User: The target is a sigma factor-like helix-turn-helix DNA-binding protein from Eubacteriales: MENKITYTEKHVFNTFKYLPSIREQVFYTSNFSLIDTLIDMEILLEKSKLTPYQYEIFLLYYIEGYTLQEIANMYGHYNHNTPRDTIKRIKKKISKVLDSWGDV

The starting design is a 90-residue minibinder: SRRERERERAKREVKAALDYVDRRMNEKAAENGGRLPLPAYFILATLFKIAEVDDIRREALIELAEREIAESEDPLLIAFLEAKVAHLRS

The two are predicted to dock like this:
Amino acid sequence: MENKITYTEKHVFNTFKYLPSIREQVFYTSNFSLIDTLIDMEILLEKSKLTPYQYEIFLLYYIEGYTLQEIANMYGHYNHNTPRDTIKRIKKKISKVLDSWGDV
Amino acid sequence: SRRERERERAKREVKAALDYVDRRMNEKAAENGGRLPLPAYFILATLFKIAEVDDIRREALIELAEREIAESEDPLLIAFLEAKVAHLRS
Repeated sequence: MENKITYTEKHVFNTFKYLPSIREQVFYTSNFSLIDTLIDMEILLEKSKLTPYQYEIFLLYYIEGYTLQEIANMYGHYNHNTPRDTIKRIKKKISKVLDSWGDV
Repeated sequence: SRRERERERAKREVKAALDYVDRRMNEKAAENGGRLPLPAYFILATLFKIAEVDDIRREALIELAEREIAESEDPLLIAFLEAKVAHLRS
């Protein structure tokens, strides 16, 4: 009967990917359960200790909705890593924190 | 006017949501025995994305962002907000 939110890796990344479909409800005060979920995701991201570059790529991919190819085009002259490898490293960092949330 | 009242309501709604986020993040940090960095960049990015298609909330968010730019001592937050405001105005 616990009201505890349980976060799996699949659920977390689906939440990030589909957030734009629920954006308009974030502004309404009556939707505090949605805001609480976003706060948990913010804490998760902070605990994942992403580099500034990794965090920028995360926002472009999950929040802004750019494809990996579009992101690669943006960084072609500024960065030698492919965005797919960066996303893979981001997912690994986030998943490591999620594993520790199951121990608490 | 009606439009002016709608803009003021939108400012209050955006501010209330951000105040709630701030309160809850501070509570979560205290529960975990630590301090979480502000600001909430993930949540802010979401709000700025909405503002691209919502004229009333765009104006409200720009006003709040410009106030924070003027008051903040966090250079990363300032740079983030300046870039987002510039994007909305382009």

What is the site like?

Expert: Binder helix 2 sets F42 among hydrophobic target residues, including L38, M41, L45 and F58, while helix 1 lies along target F32, I35 and I39. The target's acidic D36, E42 and E64 offer polar contacts. All structures and binding changes here come from a computational model, not from measurement.

User: What does the binder mutant A40→L + R57→W do?

Expert: A40 in helix 2 rests on target E42, and R57 in helix 3 grazes target F27 and Y28. Computed binding goes down sharply. No reliable pose emerges to explain why, and the start remains the working design.

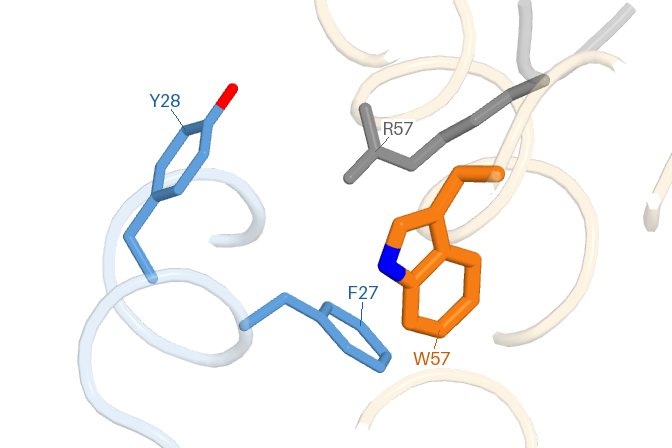
R57→W near target F27 and Y28, with the old side chain gray, the new one orange and target residues blue. These views use one predicted model apiece and draw its polar contacts as dashes; only those that persist from model to model count as bonds in the text.

User: And A40→K + Y41→M + F42→H?

Expert: All three contact target E42, Y41 also meets target Y55, and F42 fills the hydrophobic pocket. Predicted binding is greatly reduced, with no dependable pose. Polar histidine may suit that pocket poorly, though its effect is not isolated.

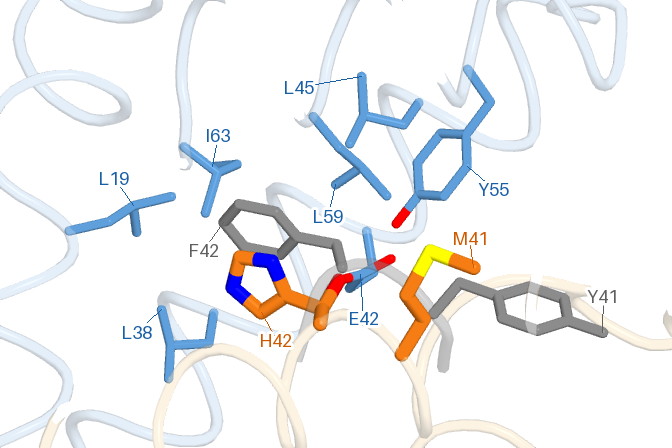
F42→H and Y41→M among target L38, E42, L45 and Y55.

User: What about Y20→M + R57→Y?

Expert: Y20 in helix 1 covers target F32, I35 and I39 and hydrogen-bonds to D36, while R57 is peripheral. The pair is expected to hurt badly. The pose is uncertain, but methionine cannot donate that hydrogen bond, which may matter.

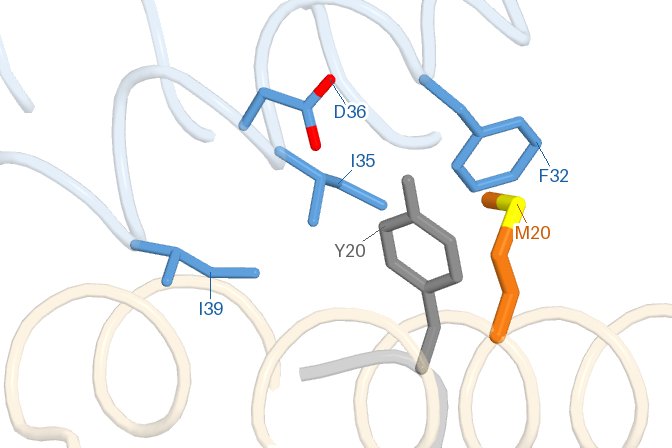
Y20→M beside target F32, I35, D36 and I39.

User: E13→R + F42→L + T46→L?

Expert: E13 in helix 1 skims target F27, F42 occupies the pocket, and T46 in helix 2 meets target L19. Computed binding goes down, and the placement is unclear. Leucine perhaps fills the pocket less completely than phenylalanine.

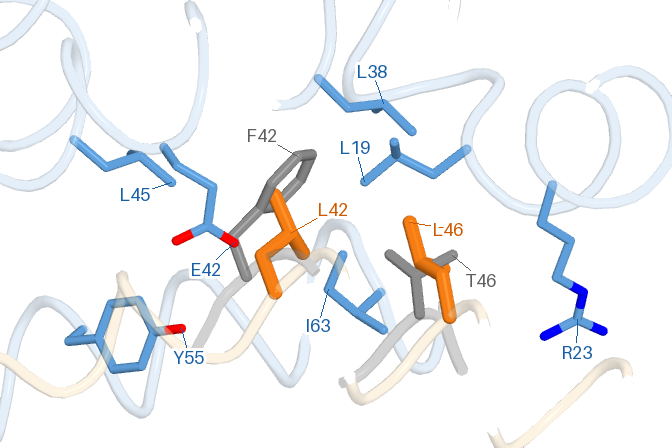
F42→L and T46→L near target L19, L38 and L45.

User: How does Y20→D + A40→H + I50→F fare?

Expert: Y20 bonds to target D36, A40 meets target E42, and I50 in helix 2 brushes target R23 and F27. The modelled interface deteriorates severely. No pose is trustworthy, though aspartate plausibly repels target D36.

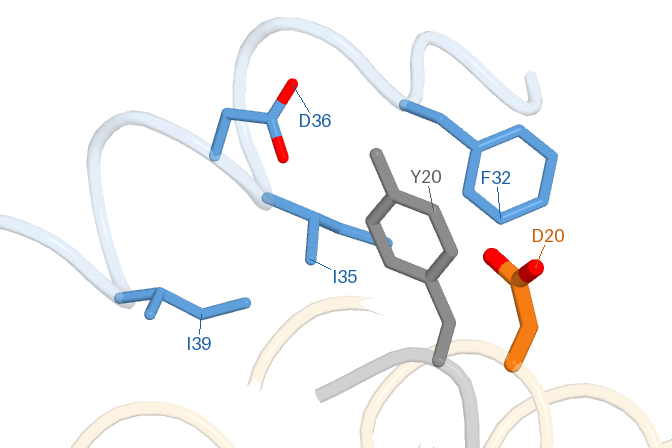
Y20→D beside target F32, I35, D36 and I39.

User: V14→Y + R57→Y?

Expert: V14 in helix 1 has no lasting contact, and R57 only skirts target F27 and Y28. This mutant is predicted to diminish binding greatly. Without a settled pose, the cause is unknown.

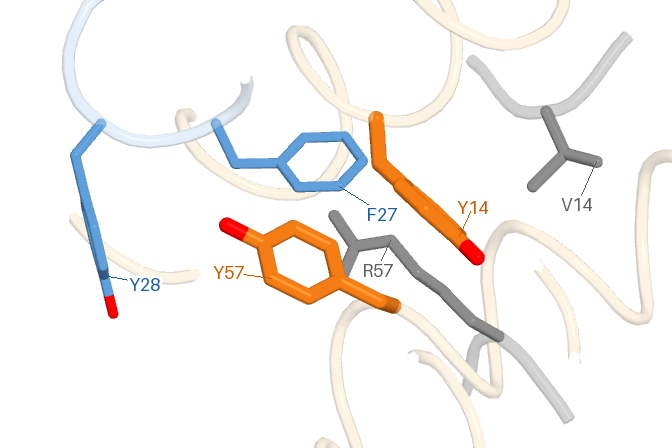
R57→Y and V14→Y with target F27 and Y28.

User: What of A40→G + F80→Y + K84→R?

Expert: A40 touches target E42. In helix 4, F80 grazes target L59 and K84 forms a salt bridge with target E64. Computed binding goes far down, leaving no clear pose. Glycine might loosen helix 2, but any of the edits could be responsible.

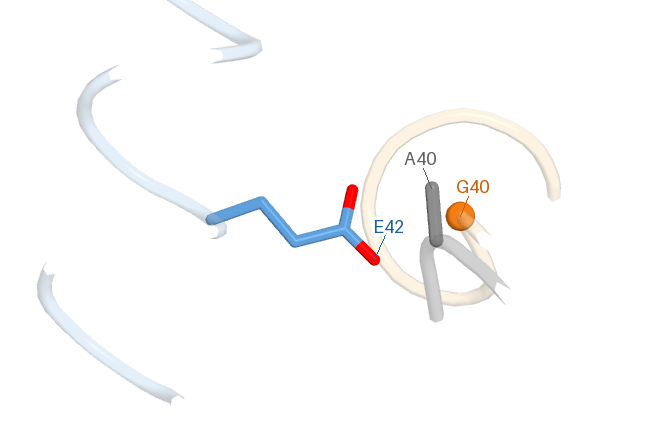
A40→G beside target E42.

User: E13→W + A40→Y?

Expert: E13 hardly reaches target F27, and A40 sits against target E42. Predicted binding is much reduced. The large rings may be hard to accommodate, but the geometry is unresolved.

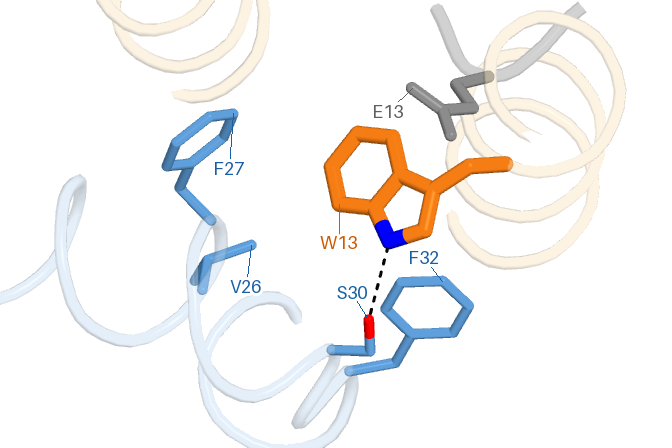
E13→W near target V26, F27, S30 and F32.

User: And Y20→K + A40→S + L76→R?

Expert: Y20 and A40 contact target D36 and E42 respectively, while L76 in helix 4 has no steady partner. The combination is expected to hurt. Lysine could in principle pair with target D36, but no reliable pose shows it.

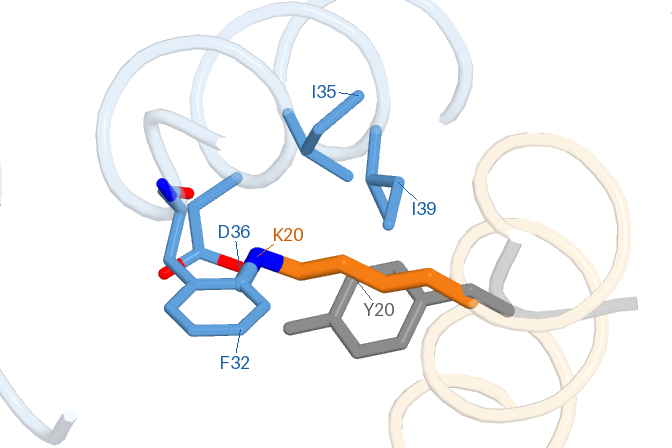
Y20→K beside target F32, I35, D36 and I39.

User: Y20→R + R24→Y + A40→L?

Expert: Y20 hydrogen-bonds to target D36, its helix 1 neighbor R24 pairs with that acid and touches target I39, and A40 meets target E42. Computed binding goes up sharply, making this the working design.

In a shifted pose, R20 takes over the salt bridge to target D36. Y24 lies on target I39 and hydrogen-bonds to E42, which binder L40 also touches. Binder L38 and P39 gain target P52 and E42 respectively, while binder K28 loses its bridge to target D40. The exchange of arginine and tyrosine may work by serving both D36 and E42 on the target, though no edit earns the credit alone.

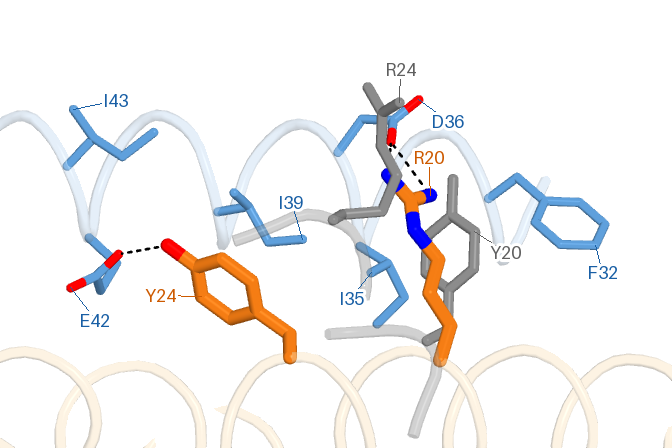
Y20→R and R24→Y with target D36, I39 and E42.

User: What does V14→Y + K49→H do?

Expert: V14 now grazes target N31, and K49 in helix 2 hydrogen-bonds to the backbone of target E64. The modelled interface deteriorates greatly, with no credible pose. Histidine may be too short to keep that bond.

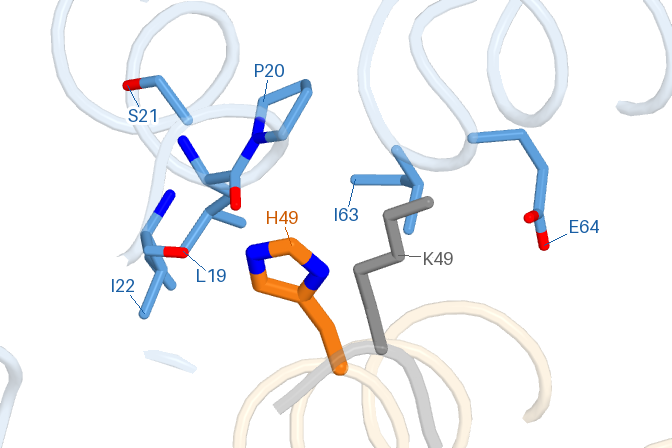
K49→H, overlaid on the earlier design's pose, near target P20, I63 and E64.

User: A17→T + L38→Y?

Expert: A17 in helix 1 lightly touches target N31 and I35, and binder L38 in helix 2 rests on target P52 and Y55. Predicted binding is heavily reduced. The placement is too uncertain to supply a reason.

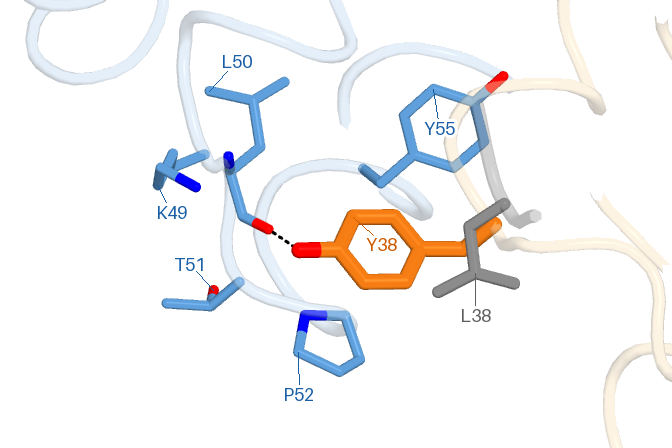
Binder L38→Y near target L50, P52 and Y55.

User: How about V53→E + R57→W?

Expert: V53 in helix 2 brushes target R23, while R57 now hydrogen-bonds to target N31 and the F27 backbone. The pair is predicted to boost binding and joins the working design. W57 lies against target N31, and E53 has no stable contact, so the broad ring may be what helps. L40 and W57 fare poorly together in the starting design, which suggests that context matters.

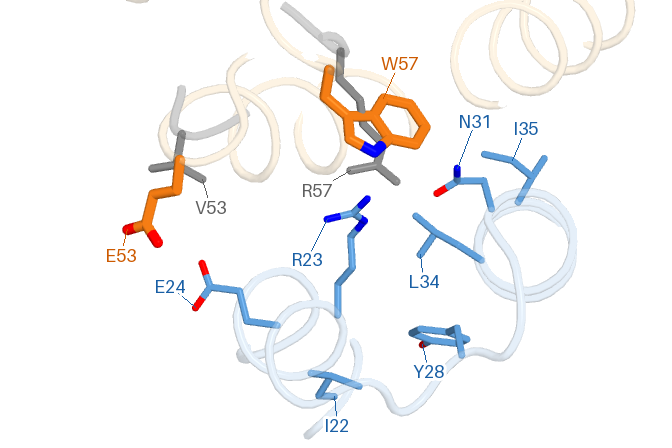
R57→W and V53→E near target R23, N31 and L34.

User: L38→Y + L40→S + A45→N?

Expert: Along helix 2, L38 contacts target P52 and Y55, L40 target E42, and A45 target I63. Computed binding goes down. Y38 hydrogen-bonds to the target L50 backbone and S40 to target E42, while N45 meets target L59. The new bonds may not repay the cost of stripping water from polar groups.

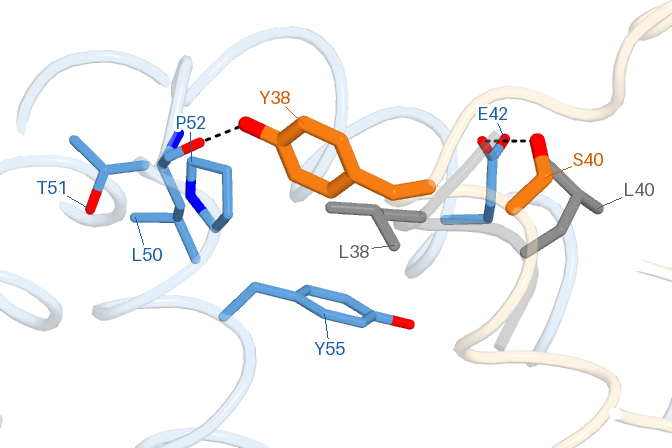
Binder L38→Y and L40→S with target E42, L50, P52 and Y55.

User: And E13→Y + V21→W + T46→W?

Expert: E13 skims target N31, V21 in helix 1 meets target I35, and T46 touches target L19 and L38. These edits are expected to hurt severely. Y13 reaches target Y28 and both tryptophans spread over hydrophobic surface, but the binder shifts. W46 contacts target F16 as F42 loses it, suggesting crowding at the pocket.

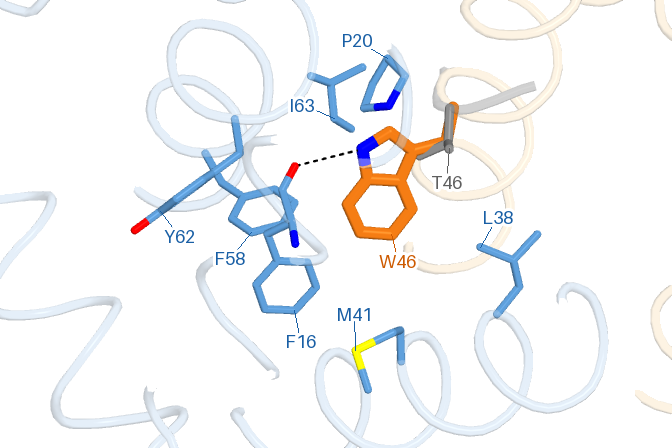
T46→W among target F16, P20, L38, F58 and I63.

User: E53→H + W57→E?

Expert: E53 lacks a regular partner, and W57 leans on target N31. Predicted binding is sharply reduced. Neither new residue holds a contact, the pose moves, and binder A16 and L38 lose target F32 and Y55 respectively. The tryptophan probably helps seat the binder.

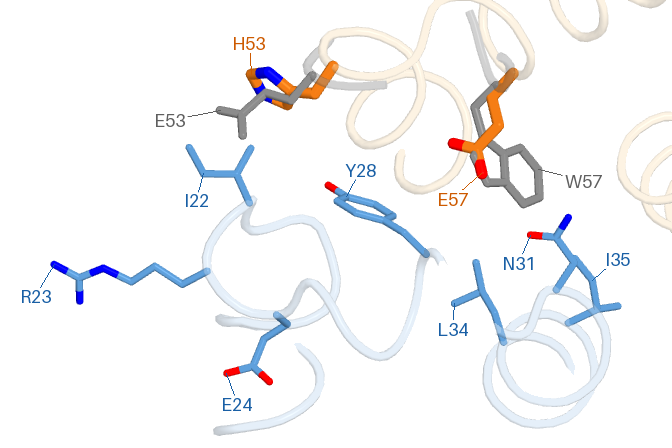
W57→E and E53→H near target R23, N31 and L34.

User: What happens with L40→H + I50→Y?

Expert: L40 sits on target E42, and I50 on target P20. The modelled interface deteriorates markedly. H40 hydrogen-bonds to target E42, and Y50 bonds to the target L19 backbone and reaches I22 and L34. These added contacts do not explain the loss.

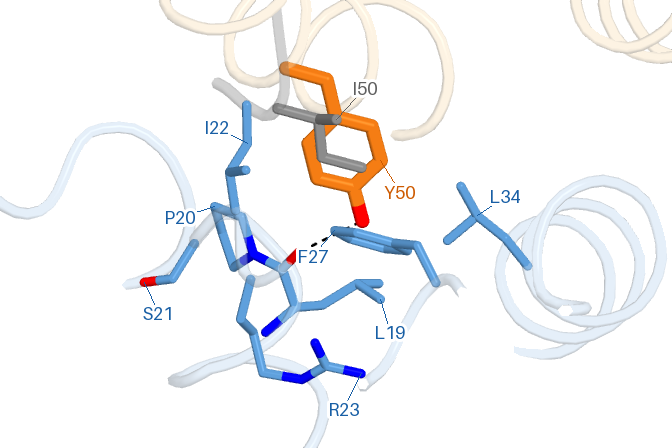
I50→Y near target L19, P20, I22 and L34.

User: E13→D + Y41→E + I43→M?

Expert: E13 and Y41 just reach target N31 and L59 respectively, while binder I43 in helix 2 nestles against target L38, I39 and E42. The mutant is predicted to diminish binding. D13 has no steady contact, E41 meets target Y55 and L59, and M43 loses target E42. Looser packing, or an added acid near an acidic surface, could be the cause.

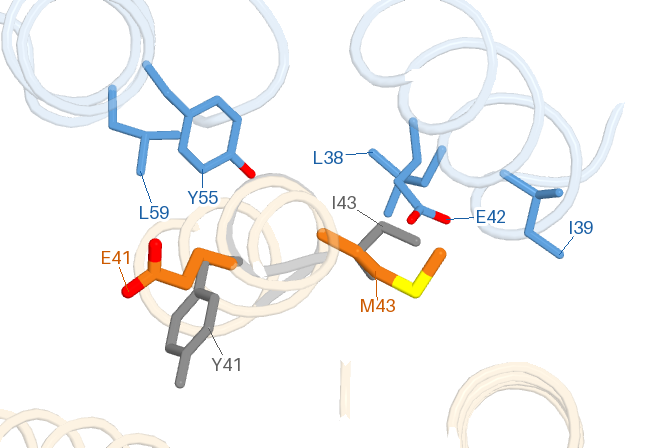
Binder I43→M and Y41→E with target L38, I39, E42, Y55 and L59.

User: L38→I + P39→E + W57→F?

Expert: L38 touches target P52 and Y55, P39 early in helix 2 meets target E42 and E46, and W57 covers target N31. Computed binding goes down steeply. I38 and E39 make backbone hydrogen bonds to target Y55, but I38 loses target P52 and F57 holds no contact. Lost packing and repulsion between E39 and target E46 may both contribute.

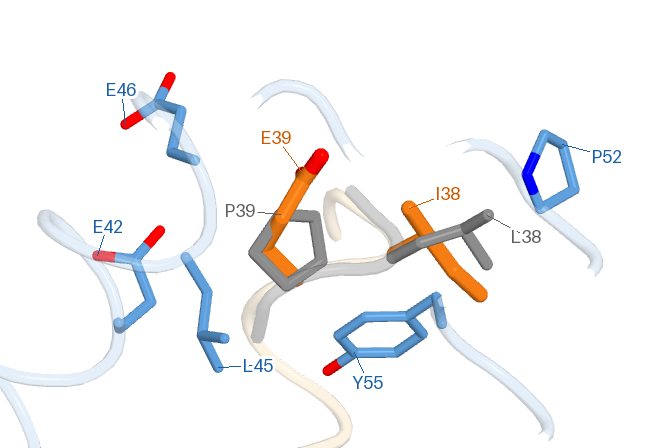
Binder P39→E and L38→I near target E42, E46, P52 and Y55.

User: Which design comes out best?

Expert: The one carrying Y20→R + R24→Y + A40→L + V53→E + R57→W, whose predicted binding is greatly improved over the start: SRRERERERAKREVKAALDRVDRYMNEKAAENGGRLPLPLYFILATLFKIAEEDDIWREALIELAEREIAESEDPLLIAFLEAKVAHLRS

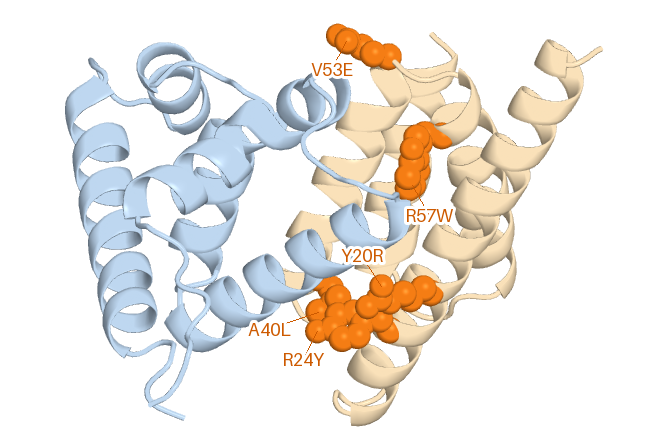
The final complex, with the target pale blue, the binder pale orange and side chains that differ from the start as orange spheres.

User: What does this target want from a binder?

Expert: The predictions favor a hydrophobic helix 2, with binder F42 in the pocket, L38 on target P52 and Y55, P39, L40 and I43 around target E42, and I50 on target P20. Around this core, they favor partners for the target's acids: arginine at binder position 20 for D36, tyrosine at 24 for E42, and lysine at 84 for E64. In this setting, they also favor tryptophan at 57 against target N31.

They disfavor mutants that replace binder F42, put large rings at 21, 46 or 50, add acids at 39 or 41, or trade helix 2 packing for polar groups, even when new contacts appear. Because every mutant combines edits, each single-position preference remains an inference.